# Nanobody designs against a YCII-related domain-containing protein

The target is a YCII-related domain-containing protein from leotiomyceta.

Target sequence: MSLTRSTRQAYLQLARTLKYPSNLSKGRNVSAVDTPVKHEWIVILPDSEGALERRNKARPDHLKALIPRVAAGFWTFGGAVLEETEAPGEYLKVKGSVMLALAESKEQVLQALREDIFHTAGVWDWDKVQVLPFKTGIRKPL

Starting nanobody, numbered sequentially along the chain: QVQLQESGGGLVQAGGSLRLSCAASGNIVSRNSNGWYRQAPGKEREFVAAIFWDGVTVYADSVKGRFTISRDNAKNTVYLQMNSLKPEDTAVYYCASNLQAYWGQGTQVTVSS

Predicted structure:
């Protein structure tokens, strides 16, 4: 509850026009040392060879499980990586995922990925996963 | 900017039906994930349904089988068909784009017993 005032004024200028979850307009100061710092992570997830059918079968469950993590602010971006640009009337040939996370550590991101059905069903190639510290510079709605 | 406008709310008796519409600016319905959320008085906003860019739909357990999300890409509009309505479905319903990135103003649905 001591989060209401923060030295991160640049982040909080936009948040002041939006309602904080606490609805108490507090948490603008950096309180003592008990507020965990979250970092941005870019997450690059190539699919395993031959994974497309497994991906399509698992996708409804994957998407349903994403929703609470998006609500919590953990996943801030997500999308499918394509073999080629889409063409009208053709199936999209997906070969992986890219996500952005807001999390305290790389380990938290990796744990979320291990719990995902795309991992447990062998959609993502775990040997090729990349979770890298990231800093968003430009973010514009489509 | 993304602009979302809900319509179709109102008062309906339990067991009845309503169809909500969400008109979006630009061509975002075909490119984005779109969804419906609701908030009852004194409760947190909760997920109802989503339709993703590839047409996959996802529903909250409490509405599955009663509600259907759909879209019309040519009209850049997302719909929520609500059948077999219950008093527990009473809430302000919000349209959202990219799941929770952009919100409409909400439309009231009231289900009387």
């Amino acid at each position: 509850m001591s989060l209401t005032r923060s030295t991160r004024q640049a982040y909080l200028q936009l948040a002041r026009t939006l309602k904080y979850p606490s609805n108490l307009s507090k948490g603008r100061n950096v309180s003592a040392v008990d507020t965990p710092v979250k970092h941005e992570w870019i997450v690059i997830l190539p699919d395993s060879e031959g994974a497309l059918e497994r991906r399509n079968k698992a996708r409804p469950d994957h998407l349903k499980a994403l929703i609470p993590r998006v609500a919590a602010g953990f996943w801030t971006f997500g999308g499918a990586v394509l073999e080629e640009t889409e063409a009208p009337g053709e199936y999209l040939k997906v070969k992986g995922s890219v996500m952005l996370a807001l999390a305290e550590s790389k380990e938290q991101v990796l744990q979320a990925l291990r719990e995902d059905i795309f991992h447990t069903a062998g959609v993502w190639d775990w040997d090729k996963v990349q979770v890298l510290p990231f800093k968003t510079g430009i973010r514009k709605p489509l | 900017q993304v602009q979302l406008q809900e319509s179709g709310g109102g008062l309906v008796q339990a067991g009845g039906s309503l169809r909500l519409s969400c008109a979006a600016s630009g061509n975002i319905v075909s490119r984005n994930s779109n969804g419906w959320y609701r908030q009852a008085p004194g409760k947190e906003r909760e997920f109802v349904a989503a339709i993703f860019w590839d047409g996959v739909t996802v529903y909250a357990d409490s509405v599955k089988g009663r509600f259907t999300i759909s879209r019309d890409n040519a009209k850049n509009t997302v719909y929520l068909q609500m059948n077999s309505l219950k008093p527990e479905d009473t809430a302000v319903y919000y349209c959202a784009s990219n799941l929770q990135a952009y919100w409409g103003q909400g439309t009231q649905v009231t289900v009387s017993s």

All structures and binding effects here come from computer modelling, not from measurement.

## Design 1: V29I/N98D

The binder's Val29 (CDR1) and Asn98 (CDR3) make no lasting contact with the target. Is V29I/N98D expected to increase affinity?

Result: No, little change is expected, and the starting design stays. The binder moves somewhat, but neither new side chain engages the target, which probably explains the tie.

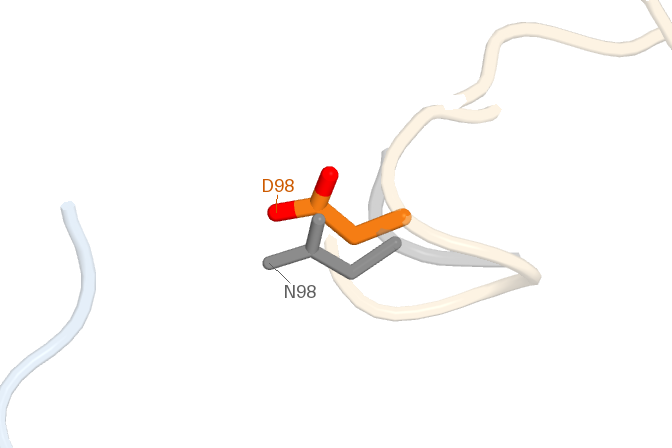
N98D, with the old side chain gray and the new one orange; target residues, blue in these close-ups, are too distant to appear. Only one of the repeated predictions is pictured each time, with dashes for its possible hydrogen bonds; the text goes by what most predictions agree on, which may be fewer bonds.

## Design 2: N27H/Q100E

Asn27 in CDR1 is off the interface, while Gln100 in CDR3 rests against the target's helix residues Val70 and Ala71. Is N27H/Q100E predicted to bind more strongly or more weakly than the starting design?

Result: More strongly, and both substitutions are kept. His27 stays off the interface, and Glu100 retains only the Ala71 contact. The contacts do not explain the gain.

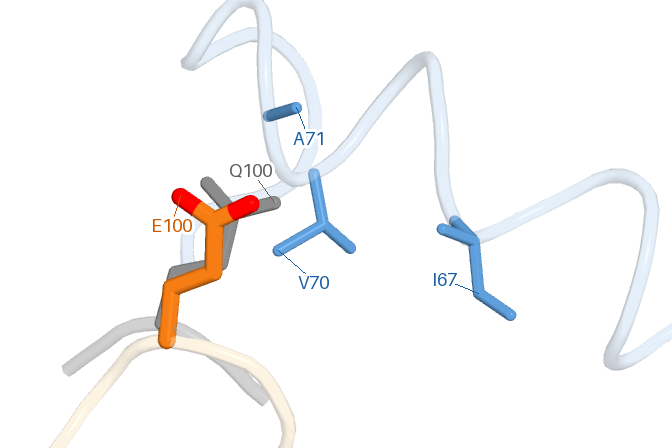
Q100E beside the target's Ile67, Val70 and Ala71.

## Design 3: L99T/Y102F

In CDR3, Leu99 lies against the target's Ile67 and Val70. Tyr102 touches the target's Pro141 and hydrogen-bonds to its Leu142 backbone. With L99T/Y102F, how would the binder fare against the best design so far?

Result: Likely worse, so the pair is dropped. Thr99 reaches only Val70, Phe102 keeps Pro141 without the hydrogen bond, and the binder's Trp53 leaves the target's Ala80. Either the smaller, more polar residue at 99 or the missing hydroxyl at 102 could be responsible.

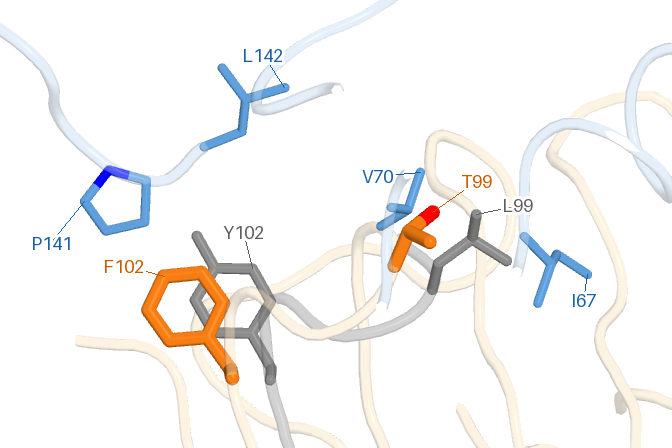
L99T/Y102F with the target's Ile67, Val70, Pro141 and Leu142.

## Design 4: F52I/V56I

Phe52 and Val56 in CDR2 both contact the target's Leu63, and Val56 also meets its Pro60. Does F52I/V56I raise predicted binding?

Result: It lowers it sharply and is discarded. The model cannot place this binder reliably, so no contacts can be read. Shape may matter here, since both substitutions preserve hydrophobicity.

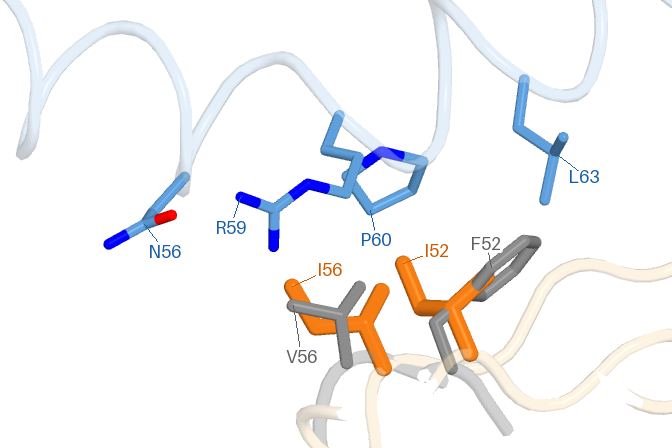
F52I/V56I near the target's Asn56, Arg59, Pro60 and Leu63.

## Design 5: N32H

Asn32 in CDR1 has no stable partner on the target. Is N32H expected to increase affinity?

Result: No, affinity is expected to stay about level, and Design 2 remains the best so far. Despite some movement of the binder, His32 finds no partner either.

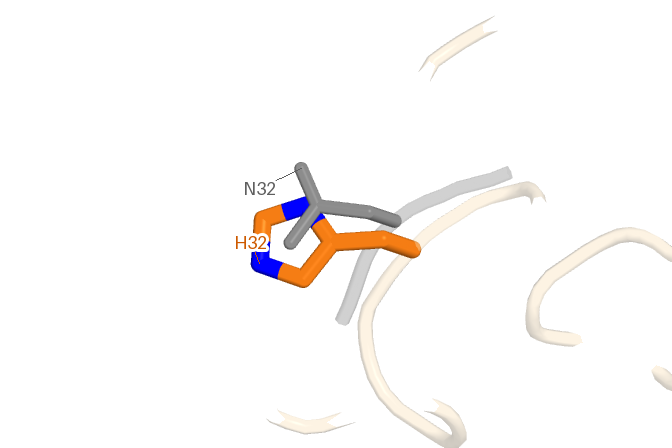
N32H, with no target residue near enough to draw.

## Design 6: D54N/Y59D

In CDR2, Asp54 forms a salt bridge with the target's Arg59, and Tyr59 grazes the target's Lys64. Is D54N/Y59D a stronger or weaker binder in the model than the best design so far?

Result: Much weaker, and it is set aside. The binder docks differently, with Asn54 against the target's Pro60 and Asp59 out of contact. This pair alone cannot show which substitution matters.

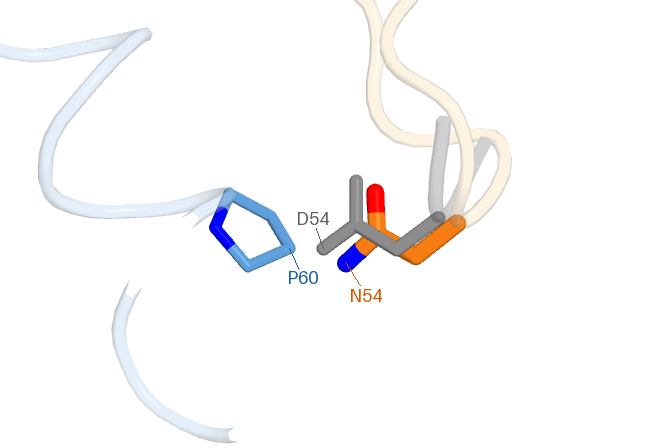
D54N by the target's Pro60, with the old binder overlaid on the new pose.

## Design 7: D54N

Asp54, the CDR2 partner of the target's Arg59, now changes by itself. How would a D54N binder fare against the best design so far?

Result: Likely far worse, so it is not kept. Asn54 only brushes the target's Pro60. The binder's Glu100 regains target Val70, but Trp53, Val56 and Leu99 lose target Ala80, Leu63 and Ile67, respectively. An asparagine here seems to unsettle packing well beyond its own position, and could account for the previous result.

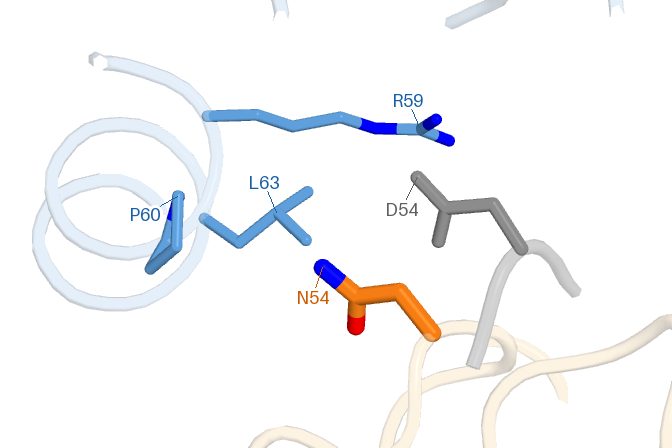
D54N among the target's Arg59, Pro60 and Leu63.

## Design 8: N32H/N98D/A101G

None of Asn32 (CDR1), Asn98 and Ala101 (both CDR3) holds a contact with the target. Does N32H/N98D/A101G raise predicted binding?

Result: It does, and all three are carried forward. Only His32 reaches the target, skimming Leu142. As the binder resettles, its Val2, Arg31 and Glu100 pick up target Leu142, Glu86 and Val70, while Trp53 and Tyr102 let go of target Ala80 and Pro141.

The benefit appears indirect. Glycine may let CDR3 adjust, but A101G is not tested alone and could depend on its companions.

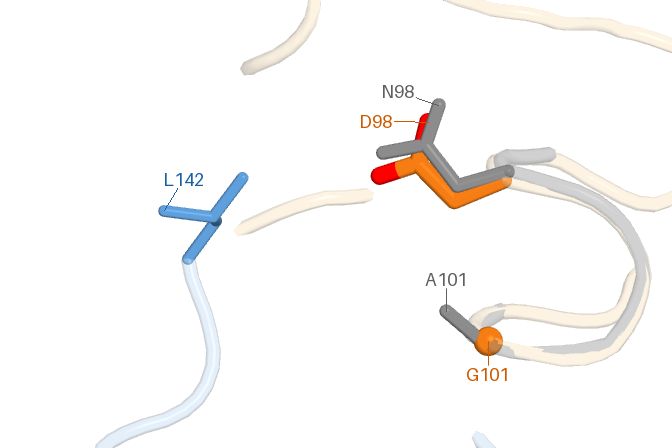
N98D and A101G near the target's Leu142, with the old binder overlaid on the new pose.

## Design 9: F52Q/L99I/Y102F

Phe52 in CDR2 touches the target's Leu63. In CDR3, Leu99 covers target Ile67 and Val70, and Tyr102 hydrogen-bonds to the backbone of target Leu142. Is F52Q/L99I/Y102F expected to increase affinity?

Result: No, a large decrease is expected, and the set is dropped. Gln52 hydrogen-bonds to target Arg59, Ile99 trades target Ile67 for Leu66, and Phe102 touches the target's tail without a hydrogen bond. The binder's Val56 and Val58 also lose target Leu63 and Ile67. The new polar contact apparently cannot offset these losses.

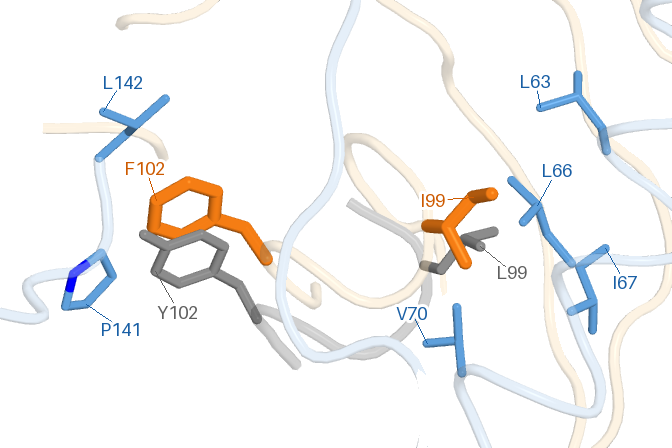
L99I/Y102F with the target's Leu63, Leu66, Ile67, Val70, Pro141 and Leu142.

## Design 10: D54G

Asp54 in CDR2 still leans on the target's Arg59 and pairs with its charge. Is D54G predicted to be stronger or weaker than the best design so far?

Result: Stronger, and it is kept. Gly54 hardly contacts Arg59, but the backbone of the neighbouring binder residue, Trp53, now hydrogen-bonds to it. The salt bridge is therefore dispensable. Glycine may give the loop room or flexibility to form this bond in a way asparagine does not.

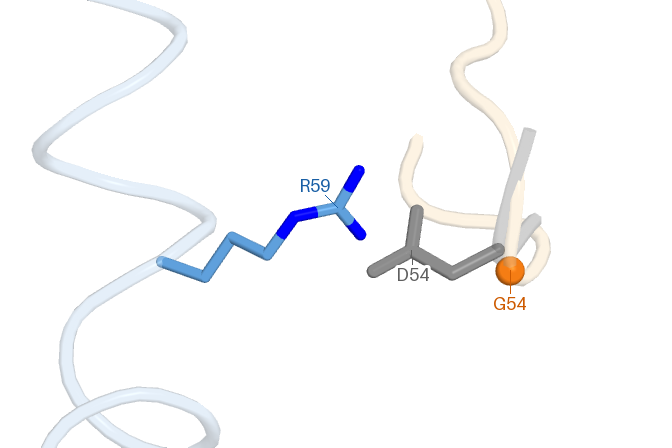
D54G next to the target's Arg59.

## Design 11: V58F

Val58 in CDR2 sits against the target's Lys64 and Ile67. How would a V58F binder fare against the best design so far?

Result: Likely far worse, so valine stays. Phe58 keeps both contacts and adds target Pro60 and Leu63, and a close approach between the two chains' Lys64 residues disappears. These changes sound helpful and do not explain the drop; the ring may simply be too bulky against the helix.

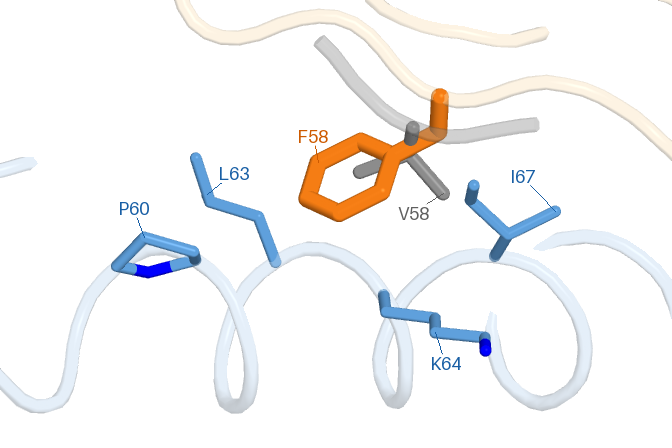
V58F against the target's Pro60, Leu63, Lys64 and Ile67.

## Design 12: F52I/Y102Q

Phe52 in CDR2 meets the target's Leu63, and Tyr102 in CDR3 bonds to the backbone of its Leu142. Does F52I/Y102Q raise predicted binding?

Result: It lowers it greatly and is discarded. Ile52 touches target Arg59 and Leu63, Gln102 only grazes target Pro141, and the binder's Val58 slides from target Ile67 to Leu63. Losing either aromatic residue could be the cause.

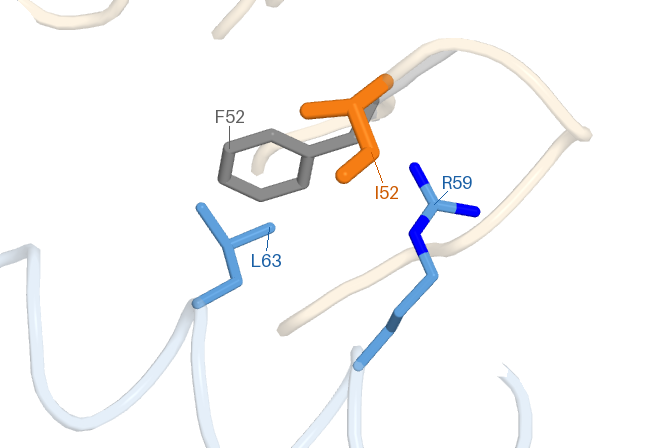
F52I with the target's Arg59 and Leu63.

## Design 13: R31H/Y59L/E100D

Arg31 in CDR1 forms a salt bridge with the target's Glu86. Tyr59 in CDR2 skims target Lys64, and Glu100 in CDR3 rests on target Val70 and Ala71. Is R31H/Y59L/E100D expected to increase affinity?

Result: No, a decrease is expected, and none is kept. His31 loses the target, Leu59 stays marginal, and Asp100 scarcely reaches its partners. The binder's Val2 and Tyr102 also lose their hydrogen bonds to target Leu142. Shorter side chains at 31 and 100 may both contribute.

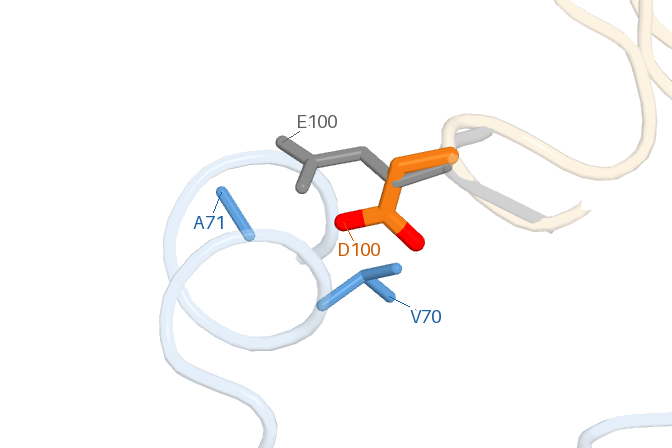
E100D by the target's Val70 and Ala71, with the old binder overlaid on the new pose.

## Design 14: E100N

Glu100 in CDR3 lies across the target's Val70 and Ala71. Is E100N a stronger or weaker binder in the model than the best design so far?

Result: Weaker, so glutamate stays. Asn100 only brushes Val70. The binder's Val2 and Arg31 lose packing with target Leu142 and Glu86, although a few contacts form elsewhere. As with aspartate, the side chain is probably too short, though the lost charge may also matter.

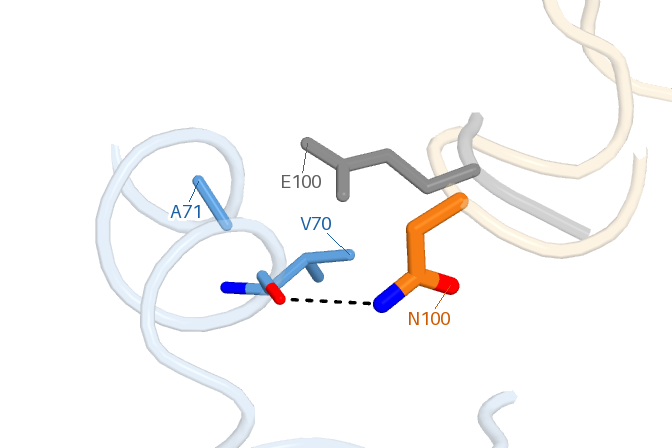
E100N near the target's Val70 and Ala71.

## Design 15: W53S/Y59T/E100K

Trp53 in CDR2 nestles among the target's Arg59, Ala80 and Leu92. The binder's Tyr59 grazes target Lys64, and Glu100 contacts target Val70 and Ala71. How would W53S/Y59T/E100K fare against the best design so far?

Result: Likely far worse, and it is dropped. No trustworthy binding arrangement emerges. Removing the large ring and reversing a charge are both plausible causes.

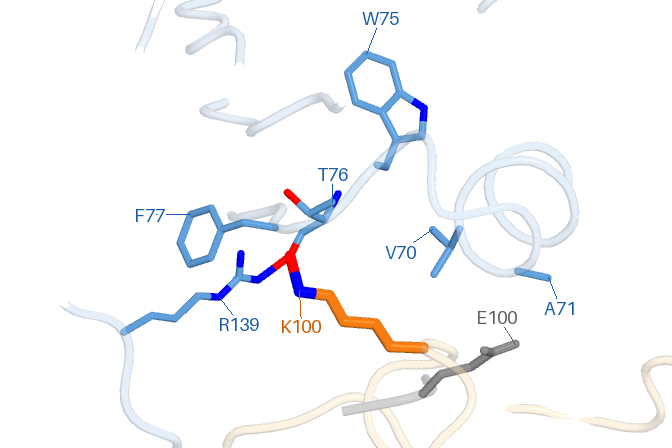
E100K near the target's Val70, Ala71, Trp75, Thr76, Phe77 and Arg139.

## Design 16: W53E

Trp53 in CDR2 touches the target's Arg59, Ala80 and Leu92, and bonds to Arg59 through its backbone. Does W53E raise predicted binding?

Result: It lowers it, so tryptophan stays. Glu53 keeps the backbone bond but loses the packing and brings a negative charge close to target Glu86. Both effects probably count against it.

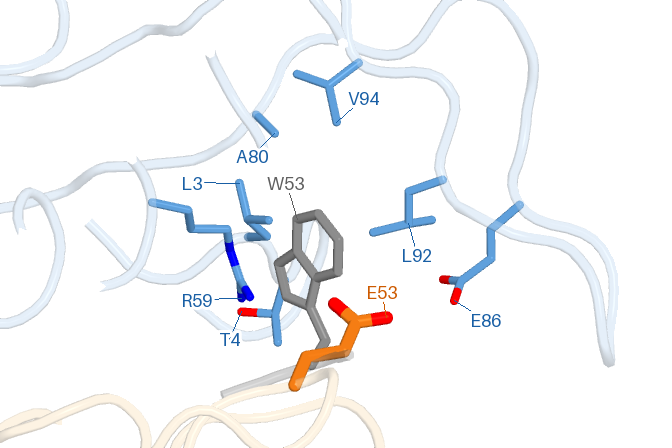
W53E with surrounding target residues, including Arg59, Ala80, Glu86 and Leu92.

## What this target wants from a binder

The best overall is Design 10, carrying N27H/N32H/D54G/N98D/Q100E/A101G. It has a confidently modelled interface and is predicted to bind far better than the start.

Final sequence: QVQLQESGGGLVQAGGSLRLSCAASGHIVSRHSNGWYRQAPGKEREFVAAIFWGGVTVYADSVKGRFTISRDNAKNTVYLQMNSLKPEDTAVYYCASDLEGYWGQGTQVTVSS

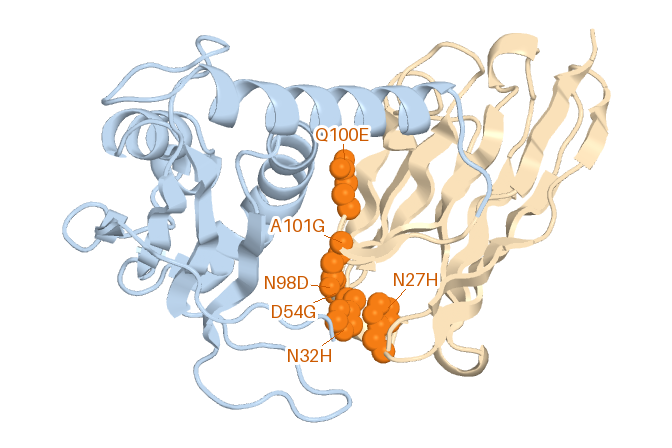
The final complex, with the target pale blue, the binder pale orange and the substituted side chains as orange spheres.

The predictions favor hydrophobic cover along the target helix. The binder's Phe52 and Val56 meet Leu63, its Phe47, Val58 and Leu99 meet Ile67, and its long Glu100 side chain spans Val70 and Ala71. Near target Arg59, they favor a large aromatic residue at binder position 53, reaching Ala80 and Leu92, with glycine at 54.

Polar contacts complete the modelled interface. The binder's Arg31 and Asp61 pair with target Glu86 and Lys64, and its Val2 backbone and Tyr102 hydrogen-bond to target Leu142.

The predictions argue against glutamate at binder position 53, asparagine at 54 or 100, and phenylalanine at 58. Every design replacing Phe52, Leu99 or Tyr102 also scores as a poorer predicted binder, though these residues change only in combinations, so the case for each is less certain.